# A minibinder against a peptide chain release factor-like protein

The starting design is a 94-residue minibinder of three helices and one strand, seated along a strand edge of a peptide chain release factor-like protein from a Planctomycetaceae bacterium. Every structure and every effect on binding described here is computed, not measured.

Target sequence: MACVCWEVAMTEVAAFTSHPATWSEEKLLSQCVSRRQRRSGPGGQHRNKVETAVIYLHEPSSLTGSANEKRSQEANRKAALFRLRVNLALQIRCTAQTDCSQLWLSRTNQGRLKVRPTHTDFPALLSEALDAVMADSGSLELAAVKFQCTKSQLFKFLRLEPRAARQVNDLRIAHGMKRLK

Starting design: SPEEHMAYLLNKMKREFKKEGISDERIQELLEEAFRLAMDRLFGPGPNGGRHYDYEADEDDEESDEEFFRKIMEERRKQMDKAMEEIFEELMNQ

The predicted pose of the binder on its target:
């Protein structure tokens, strides 16, 4: 699948759009179509039908997030939105901000970012890190300075999402740098 | 993809502005305005809360999520083409 990049679509006209993974729920959903599966009545036990499934489509990017494994539709909705935000963080590049975000600073203690990959702030932090690192051809040097952490700590954060670490390493190899572990 | 198609349309519009002899600086301003207008027209909230579309599938609905979204995205592409044509005419007429 060809990688669709927000930056490619926006290079001629906008350099300062905030990343969709960081938006409020209300703002992000204003650009989404959602589809929900209503619970079926009795008699559907032999069907492979997920009665509480939720899926979001983010129309500008065509990216989706979905969940069907939780016990309630509301739990699946929250999971689907979280997964959409992670996919947005991975696939959409926005212009890296000059300064580190307040969110990043609030989650950092003395150079150590402490966020689990399941935390609601994770997708926004991931998008911020990827915007910075990918803009520098996969080099972590300038990003680590901006984020007030070591390169090792920054990559440790990126590895919380293996797809992100893979993207960074692929770009590094393409530019003649060594793979990070 | 919608992002690639938007970029295609904006590049097409850029070429049309160049044919009209418009300066590079003015073209940049026009493309920024065109993008803003397109995003607002296609994805902006209306007076009643915007374009969020929440569809609930009934138990008899056999259409897959992929097929459903494909139809939505095809219609969105047509809307994008039309919007960009209209915006171009508006900007040329000031």
């Amino acid at each position: 699948m060809a990688c669709v990049c927000w930056e490619v679509a926006m290079t001629e006209v906008a350099a300062f759009t905030s990343h969709p993974a960081t938006w409020s729920e209300e703002k992000l959903l204003s650009q989404c179509v959602s589809r929900r599966q209503r619970r079926s009545g009795p008699g559907g036990q032999h069907r492979n039908k997920v009665e509480t499934a939720v899926i979001y489509l983010h129309e500008p990017s065509s990216l989706t997030g979905s969940a069907n494994e939780k016990r309630s539709q509301e739990a699946n909705r929250k999971a689907a939105l979280f997964r959409l935000r992670v996919n947005l963080a991975l696939q959409i590049r926005c212009t890296a901000q000059t300064d580190c975000s307040q969110l990043w600073l609030s989650r950092t203690n003395q150079g150590r970012l402490k966020v689990r990959p399941t935390h609601t702030d994770f997708p926004a932090l991931l998008s911020e890190a990827l915007d910075a690192v990918m803009a520098d051809s996969g080099s972590l040097e300038l990003a680590a300075v901006k984020f007030q952490c070591t390169k090792s700590q920054l990559f440790k954060f990126l590895r919380l999402e293996p797809r992100a670490a893979r993207q960074v390493n692929d770009l590094r190899i393409a530019h003649g740098m060594k793979r990070l572990k | 993809s919608p992002e690639e198609h938007m970029a295609y349309l904006l590049n097409k519009m850029k070429r049309e502005f160049k044919k009209e002899g418009i300066s590079d600086e003015r073209i940049q301003e026009l493309l920024e305005e065109a993008f803003r207008l397109a995003m607002d027209r296609l994805f902006g909230p209306g007076p009643n809360g915007g374009r969020h579309y929440d569809y609930e599938a009934d138990e008899d609905d056999e259409e897959s999520d992929e097929e459903f979204f494909r139809k939505i995205m095809e219609e969105r592409r047509k809307q994008m083409d039309k919007a960009m044509e209209e915006i171009f005419e508006e900007l040329m007429n000031q």

The binder's strand, Tyr53 to Ala57, pairs backbone to backbone with target Cys32, Ser34 and Arg36. The acidic loop that follows gathers around target Arg35, and helix 3 covers target Ile55, Leu57 and Glu59. Helices 1 and 2 meet the target's N-terminal segment and its Pro60. Each step alters the parent sequence, meaning the best design so far, and is compared with it.

## The strand, the acidic loop and helix 2

Step 1 is Ser64Tyr, at a loop residue whose backbone hydrogen-bonds to target Arg35. Predicted affinity falls sharply, and the variant cannot be placed reliably on the target. A serine just ahead of a helix often caps it, so a bulky ring here may disturb the entry into helix 3.

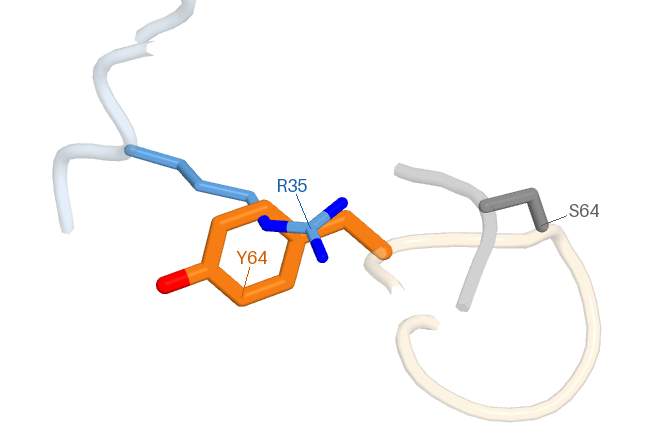
Ser64Tyr laid onto the parent's pose beside target Arg35, with the old side chain gray, the new one orange and the target blue. Dashes in these pictures mark polar contacts in a single prediction; some don't hold up in repeat predictions, and the text doesn't count them.

Step 2 combines Ser64Tyr with Tyr53Leu, Asp54Arg and Tyr55Asn. In the parent, binder Tyr53 and Tyr55 pair with the target strand, while Asp54 hydrogen-bonds to target Ser34 and forms a salt bridge with target Arg36. The set is computed to be strongly unfavorable and yields no dependable pose. An arginine facing target Arg36 would replace attraction with repulsion, but Ser64Tyr alone already causes a large loss, so the strand's share is unknown.

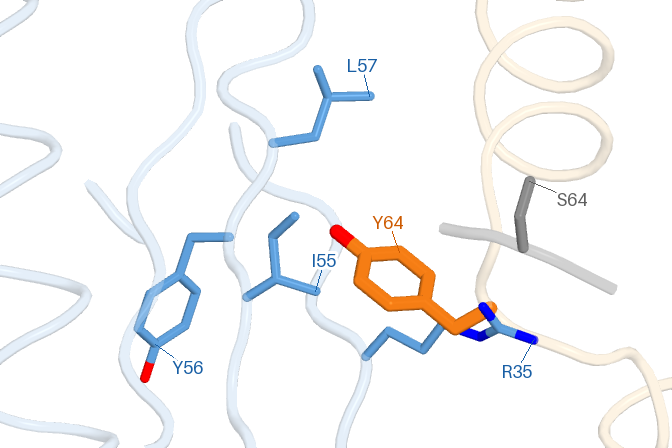
Ser64Tyr of step 2, superposed on the parent's pose, with target Arg35, Ile55, Tyr56 and Leu57.

Step 3 makes Phe35Ile, Glu56Met, Asp58Asn and Phe68Pro. Binder Phe35 rests on target Met10 and Val13, Glu56 forms salt bridges with target Arg36 and Arg38, Asp58 grazes that same Arg38, and Phe68 lies against target Arg35. The variant is a far poorer predicted binder, and its placement is uncertain. Removing acids beside arginines and putting proline inside helix 3 are both plausible causes, and this step cannot separate them.

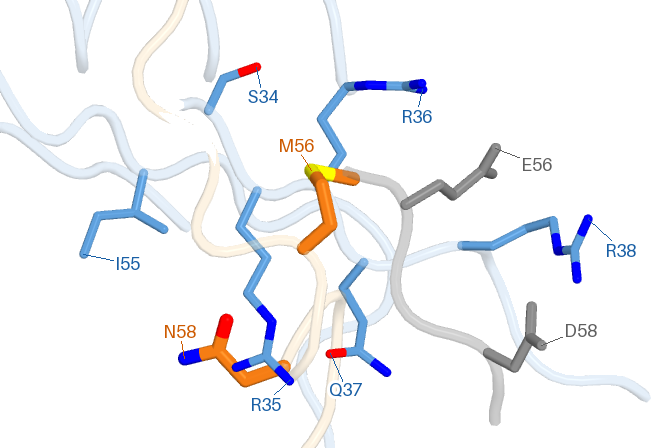
Glu56Met and Asp58Asn overlaid on the parent's pose, along target Ser34 to Arg38.

Step 4, Phe35Asp, changes only the helix 2 ring that covers target Met10 and Val13. It is predicted to impair binding, and no trustworthy pose emerges. A carboxylate probably pays too much to shed its water against this nonpolar patch.

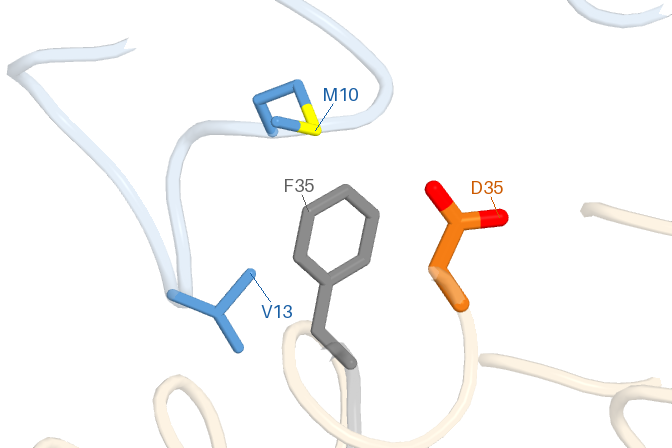
Phe35Asp on the parent's pose, with target Met10 and Val13.

Step 5 isolates Tyr55Asn, at a residue whose backbone pairs with target Ser34 and Arg36. Predicted affinity falls, and the complex is poorly defined. Asparagine could make the same backbone bonds, but it favors strand geometry less than an aromatic residue does and offers less surface for packing, which may explain the loss.

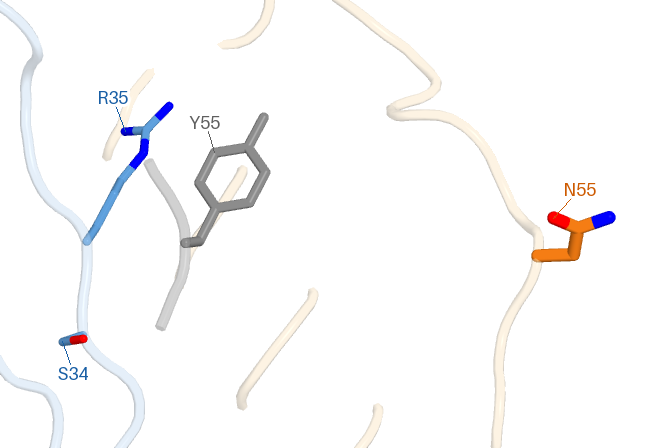
Tyr55Asn superposed on the parent's pose, beside target Ser34 and Arg35.

In step 6, Asp61Trp replaces a loop acid that forms a salt bridge with target Arg35. The substitution is computed to be unfavorable, with no reliable pose to inspect. The cost could come from the missing charge or from fitting a large indole into a polar loop.

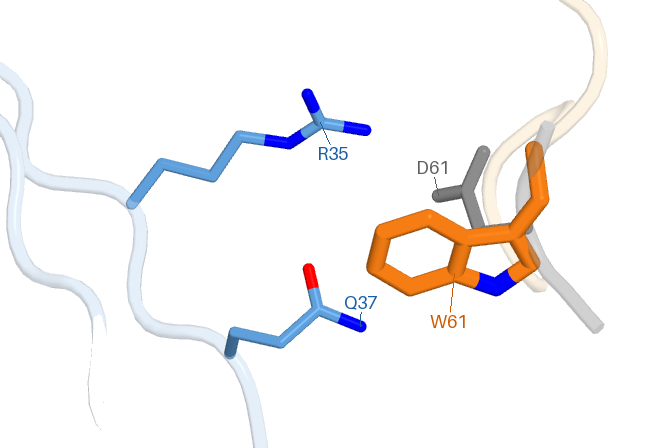
Asp61Trp laid onto the parent's pose, near target Arg35 and Gln37.

Step 7 is Ala57Glu, where the end of the binder's strand pairs with target Arg36. Predicted affinity drops steeply, and the binder has no well-defined seat. Despite the target's nearby arginines, glutamate may be too long for this spot, or be repelled by the binder's own acids. The starting design remains the parent sequence.

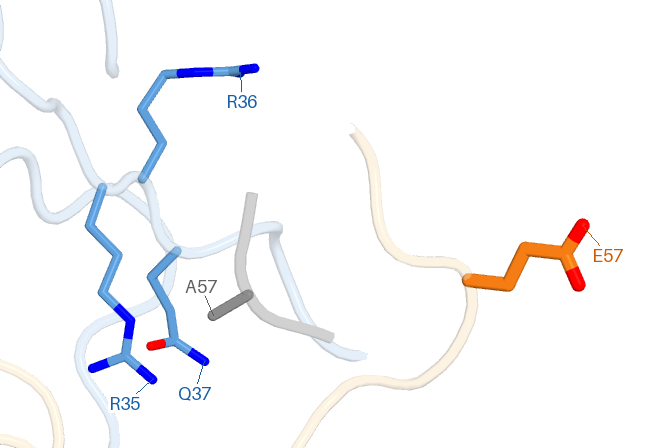
Ala57Glu overlaid on the parent's pose, with target Arg35, Arg36 and Gln37.

## The approach to helix 3

Step 8, Asp65Pro, changes the first residue of helix 3, which forms a salt bridge with target Arg35 and touches target Ile55. It is predicted to improve binding greatly and is carried forward. Pro65 lies against both of those target residues. Binder Asp61 and Ser64 give up their polar bonds to target Arg35, while Asp54 gains packing against target Arg36, the Asp58 backbone bonds to target Gln37, and Phe68 reaches target Val33. Proline suits the start of a helix, and it may stiffen this junction in a way that seats the neighboring residues better.

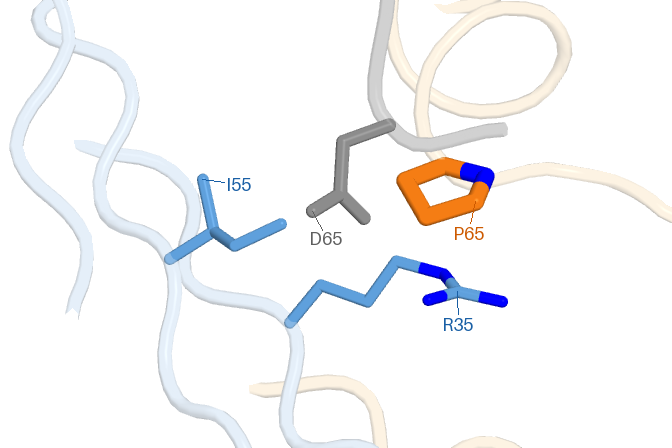
Asp65Pro with target Arg35 and Ile55.

Step 9 makes Glu59Val in the binder's loop, where the glutamate leans on target Ser40. The variant is a poorer predicted binder. Valine only brushes target Arg38 and Ser40, and binder Leu31 loses touch with target Met10. A short, nonpolar branch is probably a poor match for this polar, basic target loop.

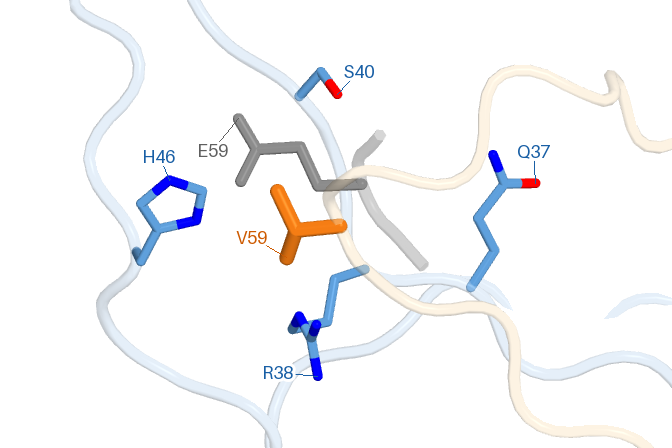
Binder Glu59Val near target Gln37, Arg38, Ser40 and His46.

## Helices 1 and 2

Step 10 is Glu3Leu, at a helix 1 residue that touches target Trp6. Predicted affinity rises, and the substitution joins the parent sequence. Leu3 settles among target Ala15, Phe16 and Pro60, and its backbone hydrogen-bonds to that of Pro60. Binder Ser1 now meets target Ser61, Asp58 forms a salt bridge with target Arg38, and Ile72 reaches target Val33, although Pro2 leaves target Ser62. The likely gain is burial of leucine in a hydrophobic patch that glutamate could not use.

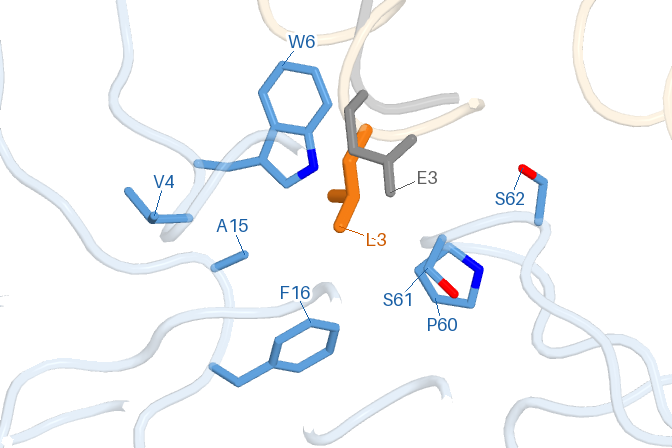
Glu3Leu with target residues including Trp6, Ala15, Phe16 and Pro60.

Step 11, Glu4Val, alters the next binder residue, which has no persistent target contact. Predicted affinity is essentially unchanged, and the parent is kept. Val4 touches target Val8 and Leu3 picks up target Thr11, but these contacts seem to add little.

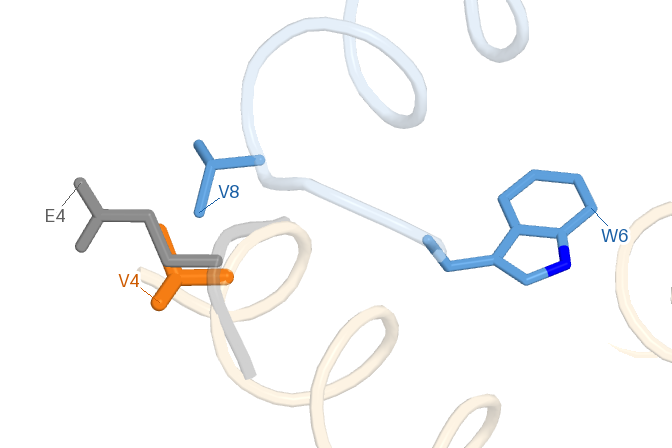
Glu4Val beside target Trp6 and Val8.

Step 12 brings together Leu10Ala, Lys14Arg, Arg51Gln and Ala57Gly. Binder Leu10 and Lys14 have no lasting target partner, while Arg51 makes a backbone pairing with target Ser30, as Ala57 does with target Arg36 and Arg38. The combination is computed to be unfavorable. Those pairings survive, Ala10 stays clear of the target, and Arg14 skims target Met10 and Thr11. Binder Glu59 gains contact with target Arg38 and Arg39, and Met73 with target Ser62, but Asp58 loses its salt bridge and Glu63 its bond to target Arg35. Glycine may loosen the strand, or alanine may weaken packing between the helices; no single substitution can be blamed.

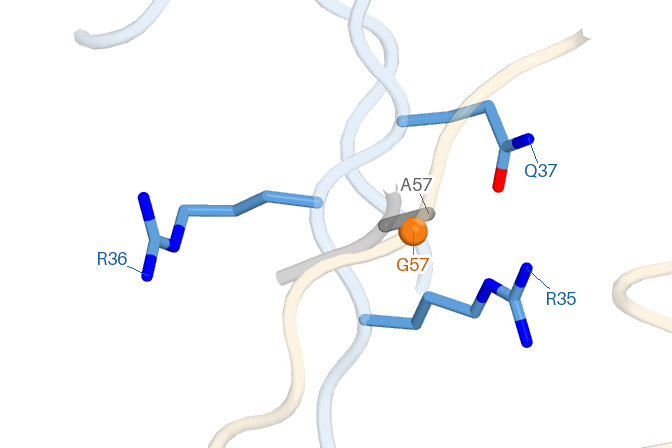
Ala57Gly with target Arg35, Arg36 and Gln37.

Step 13 is Phe35Gln, with the ring now lying over target Val13, Ala14 and Ala15. It is computed to be about neutral and is not kept. Glutamine makes only glancing contact with the alanines, so the ring appears dispensable. That suggests aspartate suffered from its charge or its poor fit to a helix, though it was tried in a different parent.

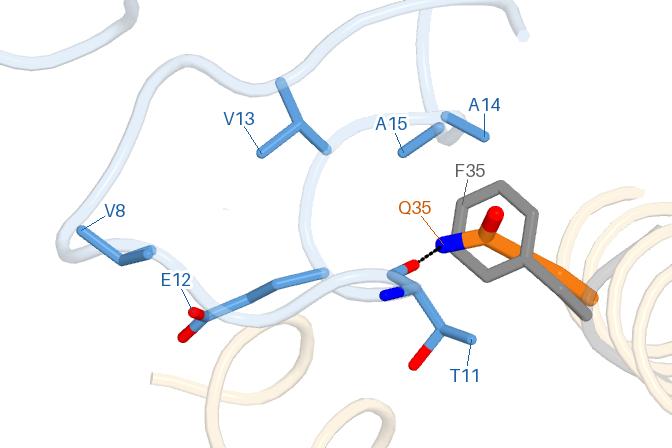
Phe35Gln with target Val8 and Thr11 to Ala15.

Step 14, Ile27Tyr, changes a helix 2 residue with no regular contact across the interface. It is predicted to impair binding. Tyr27 finds no steady partner either, but the binder shifts: Phe35 moves onto target Ala9 and Met10, and Met73 onto target Trp6, while Ser1, Pro2 and Leu3 lose target Ser61, Pro60 and Ala15, respectively. The larger ring may act indirectly, by disturbing how the binder's helices fit together.

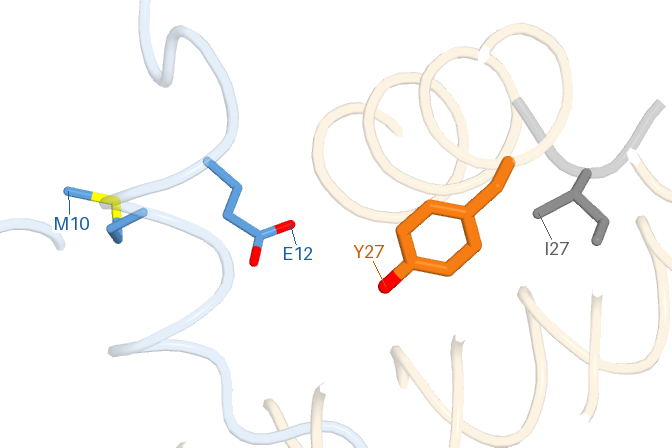
Ile27Tyr with target Met10 and Glu12.

## Across the target's sheet and Pro60

Step 15 makes Pro65Tyr, replacing the proline that sits against target Arg35 and Ile55. Predicted affinity falls. Tyrosine keeps only the Ile55 contact. Binder Tyr55 gains target Val33 and Ser64 regains its bond to target Arg35, but Phe68 comes off target Val33 and Phe69 off target Arg35. Helix 3 seems to seat less well in this parent without the proline.

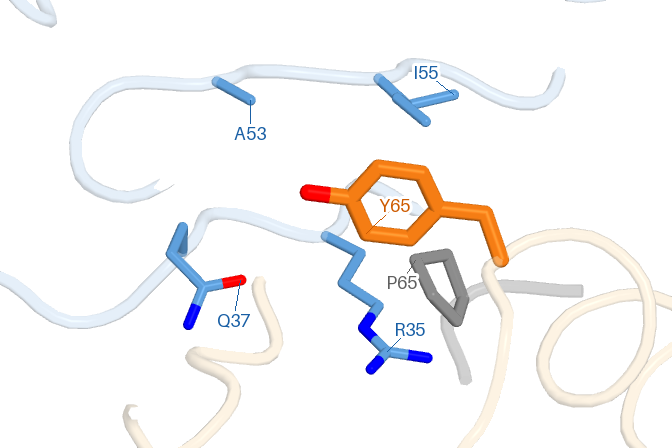
Pro65Tyr among target Arg35, Gln37, Ala53 and Ile55.

Step 16 combines Pro2Leu, Phe35Val, Tyr53Arg and Pro65Asp. In the parent, Pro2 touches target Glu59 and Pro60, and Phe35 covers target Val13 to Ala15. Tyr53 pairs with target Cys32 and Ser34 while resting on target Val33, and Pro65 meets target Arg35 and Ile55. The variant is a better predicted binder and becomes the parent sequence.

Leu2 keeps its predecessor's contacts and adds a backbone hydrogen bond with target Pro60. Val35 covers target Ala14 and Ala15. Arg53 retains the pairing with target Ser34 and forms a salt bridge with target Glu59, while Asp65 restores the one with target Arg35. Binder Met6, Lys14 and Gln28 engage target Thr11, Val4 and Trp6, respectively, whereas Leu3, Asp58 and Phe68 let go of target Ala15, Gln37 and Val33. The new charge pair and backbone bond are plausible contributors, but neither is isolated. Since proline was much better than aspartate at position 65 as a lone change, the other substitutions may be offsetting a cost there.

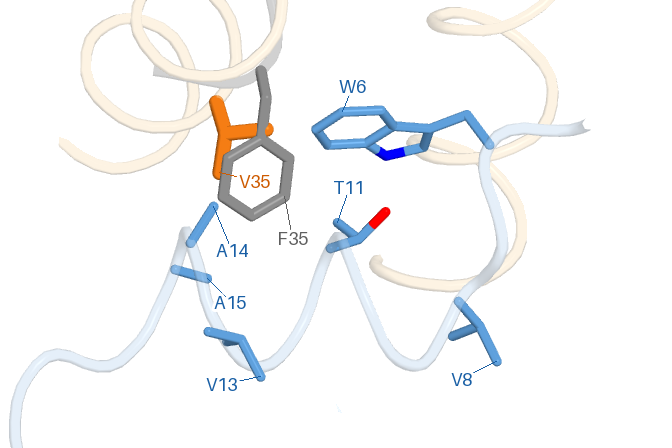
Phe35Val with target Trp6, Val8, Thr11 and Val13 to Ala15.

Step 17 is Tyr55Phe, at the strand residue that lies on target Val33 and pairs with target Ser34 and Arg36. Predicted affinity holds about level, and tyrosine stays. Phenylalanine makes the same contacts. Taken with the loss on asparagine, this suggests that the ring matters and the hydroxyl does not.

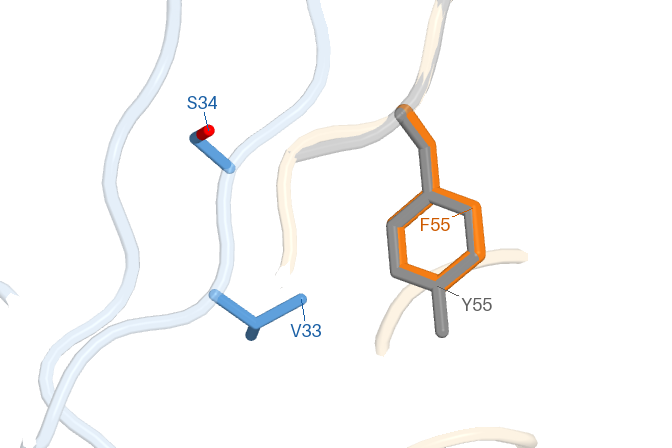
Tyr55Phe beside target Val33 and Ser34.

## The whole interface

The best design comes from step 16 and is a far better predicted binder than the start, with a confidently modelled interface. It carries Pro2Leu, Glu3Leu, Phe35Val and Tyr53Arg, with position 65 back to aspartate.

Final design: SLLEHMAYLLNKMKREFKKEGISDERIQELLEEAVRLAMDRLFGPGPNGGRHRDYEADEDDEESDEEFFRKIMEERRKQMDKAMEEIFEELMNQ

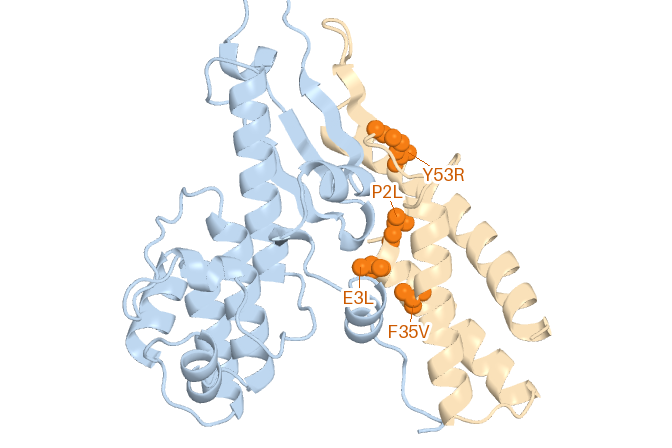
The final complex, with the target pale blue, the binder pale orange and the side chains that differ from the start as orange spheres.

The predictions favor a binder strand paired along target Ser34 to Arg38, with an aromatic ring at position 55 and alanine at 57. Binder acids at 54, 56 and 61 complement the target's arginines, and arginine at 53 can reach target Glu59, though its separate value is untested. Helix 3 supplies Phe68, Phe69, Ile72 and Met73 as a hydrophobic cover for the target's sheet. At its first position, 65, proline is favored as a single substitution, while aspartate is compatible with the best combination.

At the binder's N terminus, the predictions favor leucine at position 3, and possibly at 2, against the patch around target Pro60. Position 35 accepts smaller, uncharged side chains. What they disfavor is aspartate at 35, asparagine at 55, glutamate at 57, valine at 59, and bulky aromatics at 27, 61, 64 or 65.